# Remodelling an antibody Fv against a helix-turn-helix regulator

The starting design was an antibody Fv modelled against the helices and connecting loops of a helix-turn-helix transcriptional regulator from Eubacteriales. All structures and effects described here came from comparing computed predictions, and none was measured. Numbering is sequential along each chain.

Target: MISYKPLWKLLIDHNMTKTDLQRAIKCSSNTIGKMTRGETISMKNLIEICELFNCQLSDIAIIENDKKIIEND

Starting design: VH: EVQLQQSGPELVKPGASVKMSCKASGYSITDSFMHWVKQKPGQGLEWIGYILPFNGNTKYNEKFKGKATLTSDKSSSTAYMELSSLTSEDSAVYYCARQAKEYYWGQGTLVTVSA VL: DIVMTQSPATLSVTPGDRVSLSCRASQSIGSSLHWYRQKSHESPRLLIKYASQLMSGIPSRFSGSGSGSDFTLSINSVEPEDVGVYYCQNNRHFPYTFGSGTKLEIK

A model of the two together, with the target as the first chain:
């Protein structure tokens, strides 16, 4: 399961909104919506985000186990 | 070719303000962050802050809040930095630098604060 | 603020030497570390971004390594044109602080 939580923190640190990101990388609102819902987006979009912030993929997205089932902690 | 052309040297009196420019050519200024860096004579580099010209958002090193003001003009592809209440500690070369997949630095603007 | 500590302050070498420049961050910055060279009377030039990514047009004798808080710039065979001051920069956390520099000179 992909998580964009690192990207959302990066936006906050840079005083940017999701709309600011959309405009800066010139992507569709659907692309922003996919990231908000934790869905995959094109590698092209991921590369553009990394180039904007001069960072790596791991700085904007991580792979999380979807372990919502907490049996015994 | 991407180039950042900075305005010429400034000789100013203490207490005054100065506004310097950084004109971009070979790309749209709105495509990337523009950083500003200070270097006092014979010394190292200090990060001042950046502006994202697309929306005017800025981030400042706390040391330079109230000293430096970053702005931009999209139509002329120019970024600006204004330094206020100048003292001798502000005498330095000031660089603009474009942050994107490639980095470009301006040639620097020398500011000399002298009574 | 993250303090970037560079050593040595000055490095005097003979052409052909293999050299290593050290940069240490006061806290982890992952791989968000840039290396610059500034020649006399010039603006800085980015050599390596993100600890190890060599920029276009930079000779392959330059390399970078490290992550977390300890980073190294290596030149595997120094040439006279490599003289200058080398700076590392934290690019992970604001403010994006620079190290104090390592001056590379030919003896």
């Amino acid at each position: 399961m992909i998580s964009y939580k690192p990207l959302w923190k990066l936006l906050i640190d840079h005083n940017m909104t999701k709309t600011d990101l959309q405009r800066a990388i010139k992507c569709s609102s659907n692309t922003i919506g996919k990231m908000t819902r934790g869905e995959t987006i094109s590698m092209k979009n991921l590369i553009e985000i990394c180039e904007l912030f001069n960072c790596q993929l791991s700085d904007i997205a991580i792979i999380e186990n979807d372990k919502k089932i907490i049996e015994n902690d | 070719e991407v180039q950042l052309q900075q305005s010429g040297p400034e000789l100013v009196k203490p207490g005054a303000s100065v506004k310097m420019s950084c004109k971009a050519s070979g790309y749209s200024i709105t495509d990337s962050f523009m950083h500003w860096v200070k270097q006092k004579p014979g010394q190292g580099l200090e990060w001042i802050g950046y502006i994202l010209p697309f929306n005017g958002n800025t981030k400042y090193n706390e040391k330079f809040k109230g000293k430096a003001t970053l702005t931009s003009d999209k139509s002329s592809s120019t970024a600006y930095m204004e330094l206020s209440s100048l003292t001798s500690e502000d005498s330095a070369v000031y660089y603009c630098a474009r942050q994107a997949k490639e980095y470009y630095w301006g040639q620097g603007t020398l500011v000399t604060v002298s009574a | 603020d993250i303090v970037m500590t560079q050593s040595p302050a000055t490095l005097s070498v003979t052409p052909g030497d293999r050299v290593s420049l050290s940069c240490r961050a006061s806290q982890s910055i992952g791989s968000s570390l840039h290396w610059y060279r500034q020649k006399s009377h010039e603006s800085p030039r980015l050599l390596i971004k993100y600890a190890s990514q060599l920029m276009s047009g930079i000779p392959s004798r330059f390399s970078g390594s490290g992550s977390g808080s300890d980073f190294t710039l290596s030149i595997n065979s120094v040439e006279p044109e490599d003289v200058g001051v080398y700076y590392c920069q934290n690019n992970r956390h604001f403010p994006y602080t620079f190290g104090s520099g390592t001056k590379l000179e030919i003896k």

Heavy-chain Phe33 lay against target His14, Leu52 and Phe53, while heavy-chain CDR-H2 ran along the target from Asp13 to Arg23. Heavy-chain CDR-H3 and light-chain His34 met around target Asn54. Salt bridges joined heavy-chain Asp31 to target Lys26 and light-chain Arg92 to target Asp59. Each variant was made from the best design so far, the working design, and compared with it.

## Heavy-chain Y103G

The Y103G variant showed unchanged predicted binding. Heavy-chain Tyr103, in CDR-H3, had packed against target Asn54 and hydrogen-bonded to it, and glycine did neither. Heavy-chain Lys59 and Lys101 also lost contacts, while light-chain Gln53 gained a hydrogen bond to target Gln56. The ring appeared dispensable here.

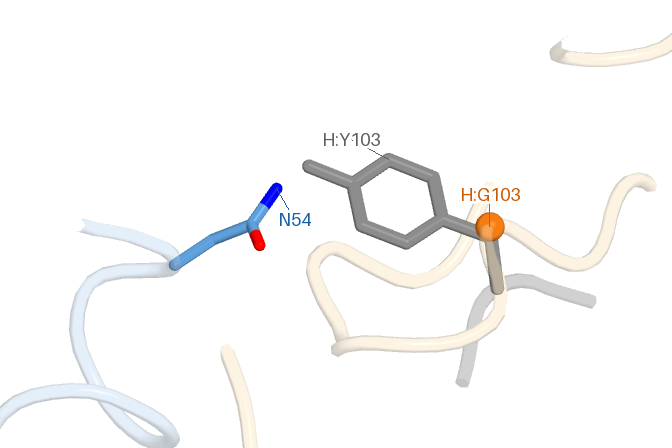
Heavy-chain Y103G beside target Asn54, with the old side chain gray, the new one orange and target residues blue. In every panel, a dashed line is a polar contact in that particular model; the text goes by what most predictions agree on, which may be fewer bonds.

## Heavy-chain F33V/K59E with light-chain Q53T

If these replacements were made, predicted binding would be severely compromised. Heavy-chain Phe33 had covered a largely hydrophobic patch, heavy-chain Lys59 had bonded to the target Asp13 backbone, and light-chain Gln53 had grazed target Gln56. The variant could not be placed reliably on the target. Shrinking the ring or bringing a carboxylate near Asp13 might each have hurt, but the causes could not be separated.

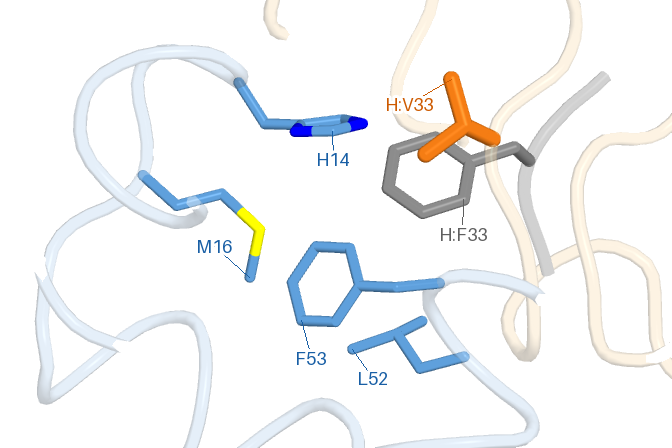
Heavy-chain F33V with target His14, Met16, Leu52 and Phe53.

## Heavy-chain D31S/Y103F with light-chain N91T

This variant was predicted to bind about as well as the working design. Heavy-chain Ser31 gave up the salt bridge to target Lys26, and heavy-chain Phe103 kept the packing on target Asn54 without the hydrogen bond. Light-chain Thr91 lost a marginal contact with Asn54. Neither polar interaction seemed essential.

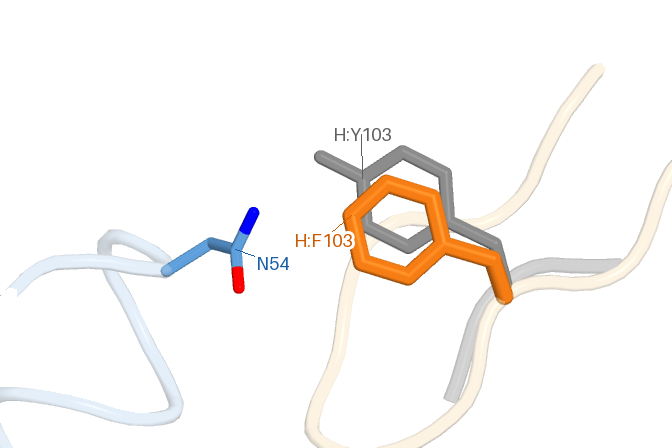
Heavy-chain Y103F beside target Asn54.

## Heavy-chain F33W with light-chain R92E

These replacements seemed to strongly disfavor the predicted complex, and no dependable binding arrangement emerged. One enlarged the ring over target His14, Leu52 and Phe53. The other reversed the charge of the CDR-L3 residue paired with target Asp59. Repulsion between carboxylates was a plausible cause, although the reversal was not tested alone.

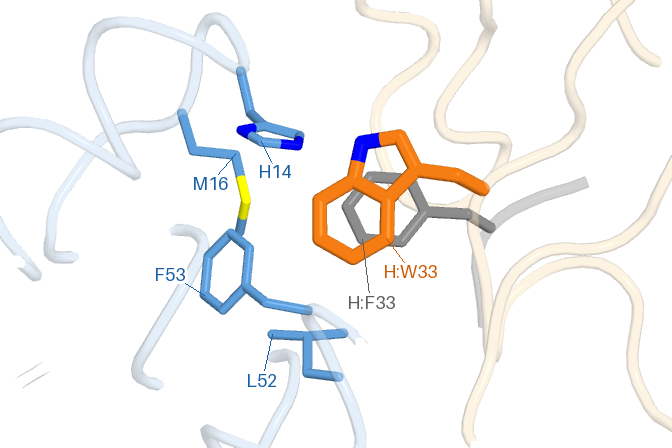
Heavy-chain F33W with target His14, Met16, Leu52 and Phe53.

## Heavy-chain D31T with light-chain Y96F

With these replacements, the modelled complex formed about as readily. Heavy-chain Thr31 only brushed target Lys26 and Leu52, and light-chain Phe96 lost the tyrosine's faint contact with target His14. Again the Lys26 salt bridge seemed expendable, perhaps because water competes well for such charges.

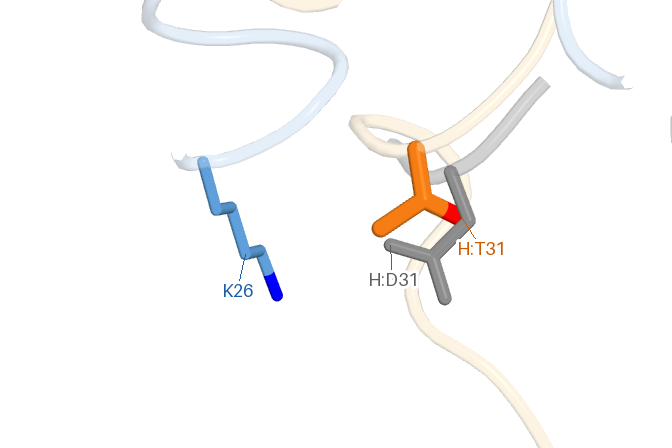
Heavy-chain D31T beside target Lys26.

## Heavy-chain T58S/A100P

The T58S/A100P variant showed much the same predicted binding. Heavy-chain Ser58 kept the hydrogen bond to target Asn15, which used the binder's backbone. Heavy-chain Pro100 packed on target Glu51 and Leu52, where alanine had made little contact. Heavy-chain Gln99 gained a bond to the target Leu52 backbone, but light-chain His34 lost its bond to target Asn54, so the changes may have cancelled.

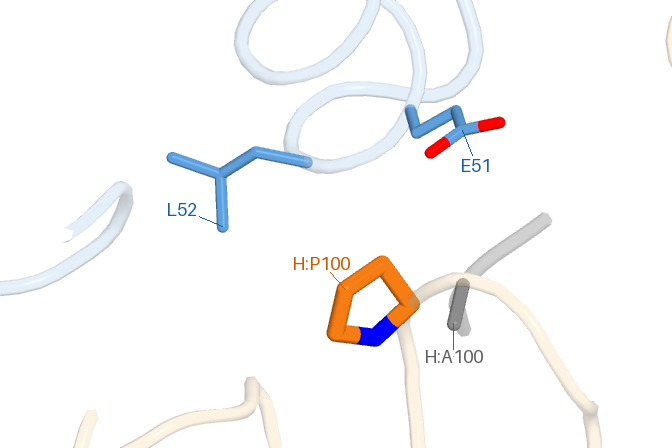
Heavy-chain A100P with target Glu51 and Leu52.

## Heavy-chain F54L/A100R

With F54L/A100R, binding was predicted to improve. Heavy-chain Phe54 had rested on target Arg23 alone, whereas leucine fitted against Asp20, Arg23 and Ala24 along that helix. Heavy-chain Arg100 packed on target Glu51 and Leu52, bonded to the Ala24 backbone and formed a salt bridge with Glu48. Its length and charge evidently suited this acidic surface, though either replacement could have supplied the gain. Heavy-chain Asp31 lost its salt bridge. This variant became the working design.

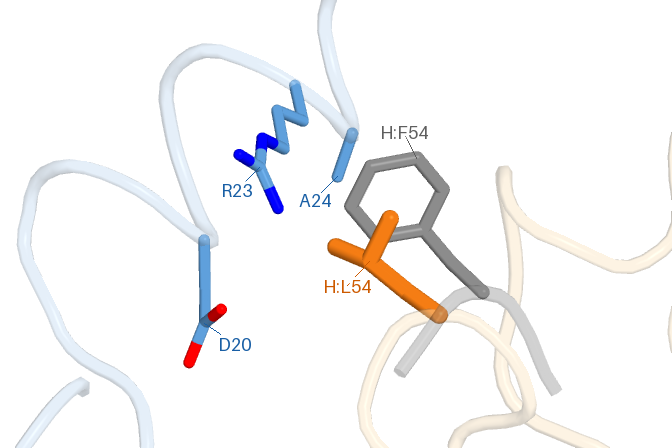
Heavy-chain F54L with target Asp20, Arg23 and Ala24.

## Heavy-chain Q99V with light-chain N91T

Set against the working design, this variant was an equivalent predicted binder. Heavy-chain Val99 packed on target Asn54 as glutamine had, suggesting that the contact needed no polar group. Light-chain Thr91 withdrew from slight contacts with target Phe53 and Asn54, and light-chain His34 lost its hydrogen bond.

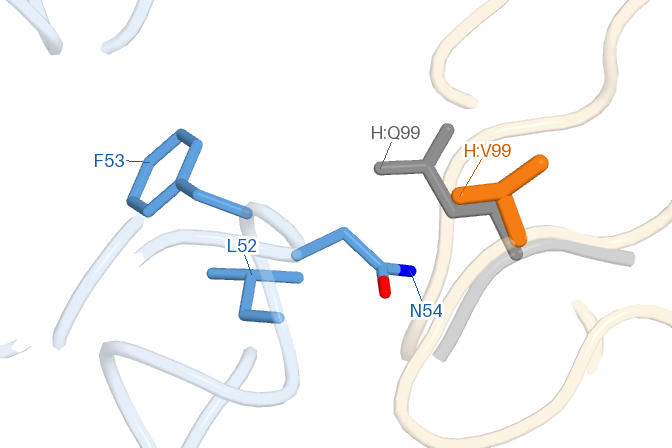
Heavy-chain Q99V with target Leu52, Phe53 and Asn54.

## Heavy-chain Y50T with light-chain H34Y

This pair seemed to leave predicted complex formation unaffected. Heavy-chain Thr50 no longer reached target His14. Light-chain Tyr34 bonded to the backbone of target Asn54, replacing histidine's bond to that residue, and heavy-chain Thr58 regained its backbone bond to target Asn15. These may have offset the lost packing.

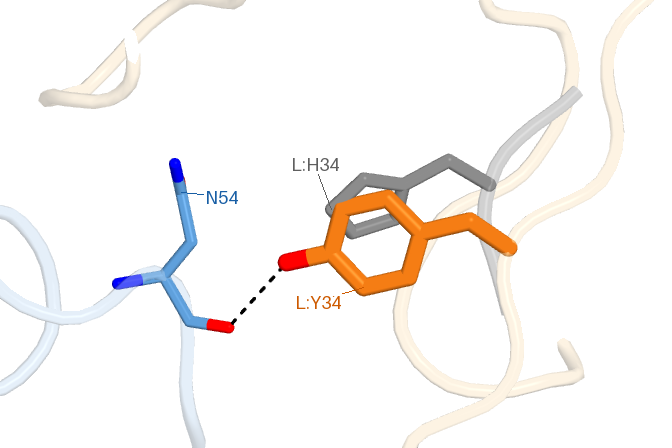
Light-chain H34Y beside target Asn54.

## Light-chain H34Q

Upon H34Q, the complex was predicted to form more readily. Both histidine and glutamine at this CDR-L1 position hydrogen-bonded to target Asn54, so the contacts alone did not explain the gain. A flexible amide, able to donate and accept, may have met the asparagine with better geometry. The replacement was carried forward.

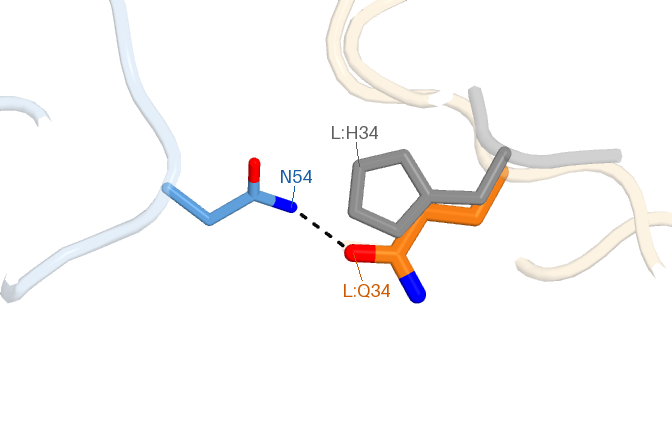
Light-chain H34Q beside target Asn54.

## Heavy-chain L52F/K101P

The L52F/K101P variant showed no real change in predicted binding. Heavy-chain Phe52 kept leucine's contact with target Met16 and also reached target Leu52. Heavy-chain Pro101, lacking an amide hydrogen, lost lysine's backbone hydrogen bond with target Glu51, along with the packing there. Hydrogen bonds were gained at target Asn54 and lost at His14, so the tie may have concealed opposing effects.

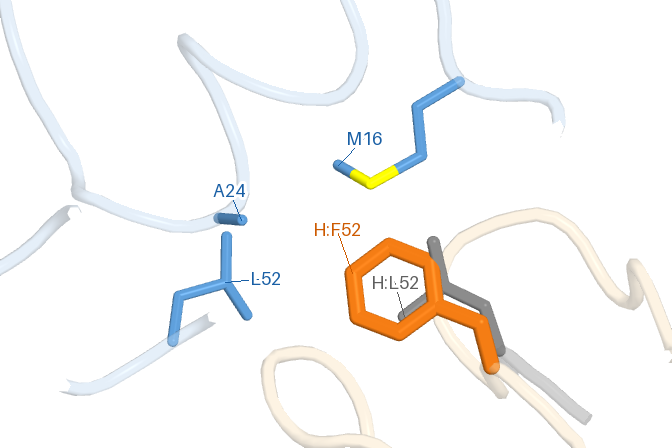
Heavy-chain L52F with target Met16, Ala24 and Leu52.

## Heavy-chain F33W/L52F/Y103F

With these three replacements, modelled binding improved. Heavy-chain Trp33 covered the same target residues as phenylalanine: His14, Met16, Leu52 and Phe53. Heavy-chain Phe52 stayed on target Met16, and heavy-chain Phe103 packed on target Asn54, which tyrosine by then only grazed. Heavy-chain Tyr50 lost its bond to the target His14 backbone. Closer aromatic packing may have helped, though no single replacement could be credited.

This became the working design. Its tolerance of tryptophan also cast further suspicion on light-chain R92E in the earlier F33W variant.

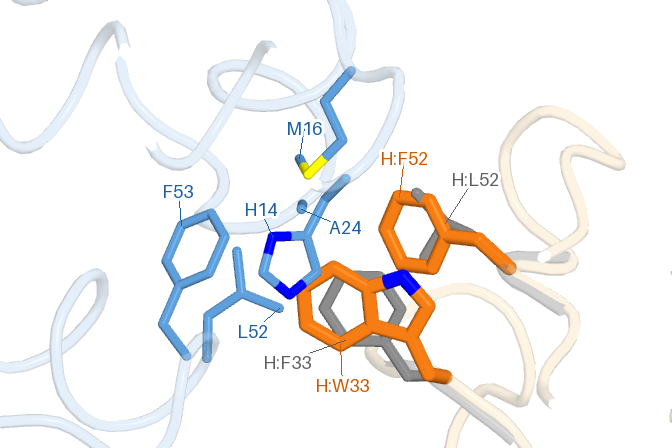
Heavy-chain F33W and L52F with target His14, Met16, Ala24, Leu52 and Phe53.

## Heavy-chain K101P

The K101P variant was a weaker predicted binder than the working design. Heavy-chain Lys101 had lain against target Glu51, and proline made no lasting contact. New contacts from heavy-chain Phe52 and Gln99 apparently did not compensate. Lysine's reach and charge probably suited the glutamate, although the earlier tie suggested that the cost depended on the surrounding residues.

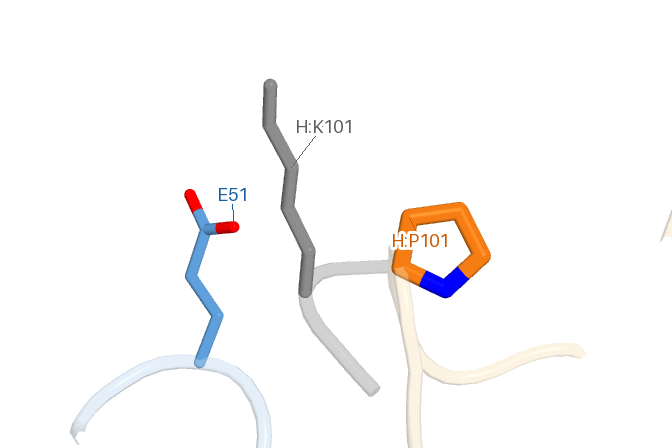
Heavy-chain K101P beside target Glu51.

## Heavy-chain W33F/K101P with light-chain N91T

This combination seemed to leave the predicted complex about as favorable as before. Heavy-chain Phe33 lost target Met16, heavy-chain Pro101 only skimmed target Glu51, and light-chain Thr91 remained marginal at target Asn54. Heavy-chain Phe52 and Gln99 gained contacts with target Leu52. Heavy-chain Arg100 now packed on Glu51, possibly making up for the missing lysine.

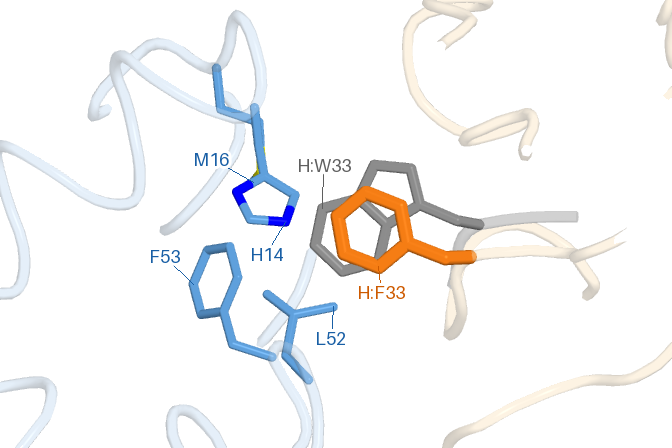
Heavy-chain W33F with target His14, Met16, Leu52 and Phe53.

## Heavy-chain W33F

Upon W33F alone, the modelled complex formed as readily. Phenylalanine touched the same target residues as tryptophan, while heavy-chain Asn55 gained a bond to the target Asn15 backbone and heavy-chain Arg100 packed on target Glu51. Either ring therefore seemed adequate, and the earlier triple variant probably owed its gain to L52F, Y103F or both.

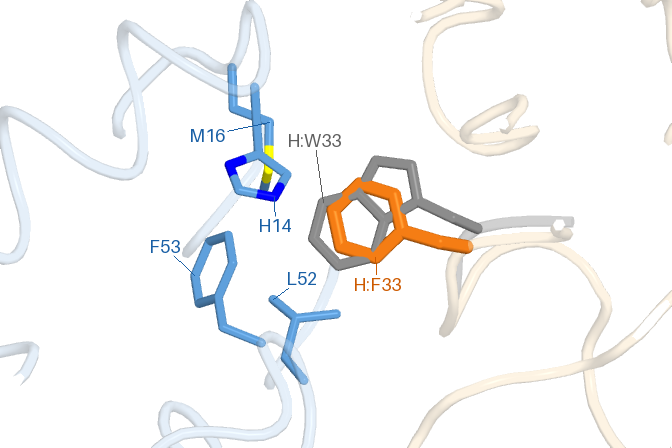
Heavy-chain W33F with target His14, Met16, Leu52 and Phe53.

## The final design

The best design carried heavy-chain F33W/L52F/F54L/A100R/Y103F and light-chain H34Q. It was predicted to bind far better than the start, with moderate confidence in the modelled interface. The salt bridge from heavy-chain Asp31 to target Lys26 had returned, and heavy-chain framework Lys74 sat near the like-charged target Arg23.

Final design: VH: EVQLQQSGPELVKPGASVKMSCKASGYSITDSWMHWVKQKPGQGLEWIGYIFPLNGNTKYNEKFKGKATLTSDKSSSTAYMELSSLTSEDSAVYYCARQRKEFYWGQGTLVTVSA VL: DIVMTQSPATLSVTPGDRVSLSCRASQSIGSSLQWYRQKSHESPRLLIKYASQLMSGIPSRFSGSGSGSDFTLSINSVEPEDVGVYYCQNNRHFPYTFGSGTKLEIK

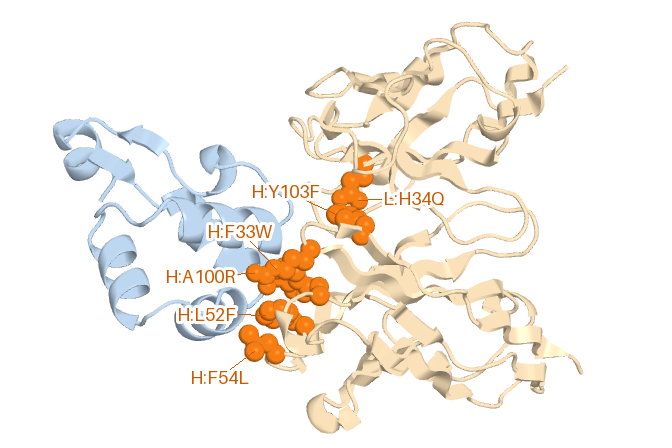
The whole final complex, with the target pale blue, the binder pale orange and side chains that differ from the start as orange spheres.

## What this target wants from a binder

The predictions favored an aromatic ring, phenylalanine or tryptophan, at heavy-chain position 33 over target His14, Met16, Leu52 and Phe53. As a pair, they favored heavy-chain Leu54 against the target helix bearing Asp20 to Ala24 and heavy-chain Arg100 reaching target Glu48. Around target Asn54, the clearest preference was for the amide of light-chain Gln34. Heavy-chain Phe103 on that asparagine and Phe52 on target Met16 were supported only in combination.

The models also favored keeping heavy-chain Lys101 and light-chain Arg92 facing target Glu51 and Asp59, whereas heavy-chain positions 31, 58 and 99 and light-chain position 91 tolerated the replacements tried. They argued against proline alone at heavy-chain position 101. Valine at heavy-chain position 33 and glutamate at heavy-chain 59 or light-chain 92 also looked best avoided, although each appeared only alongside other replacements.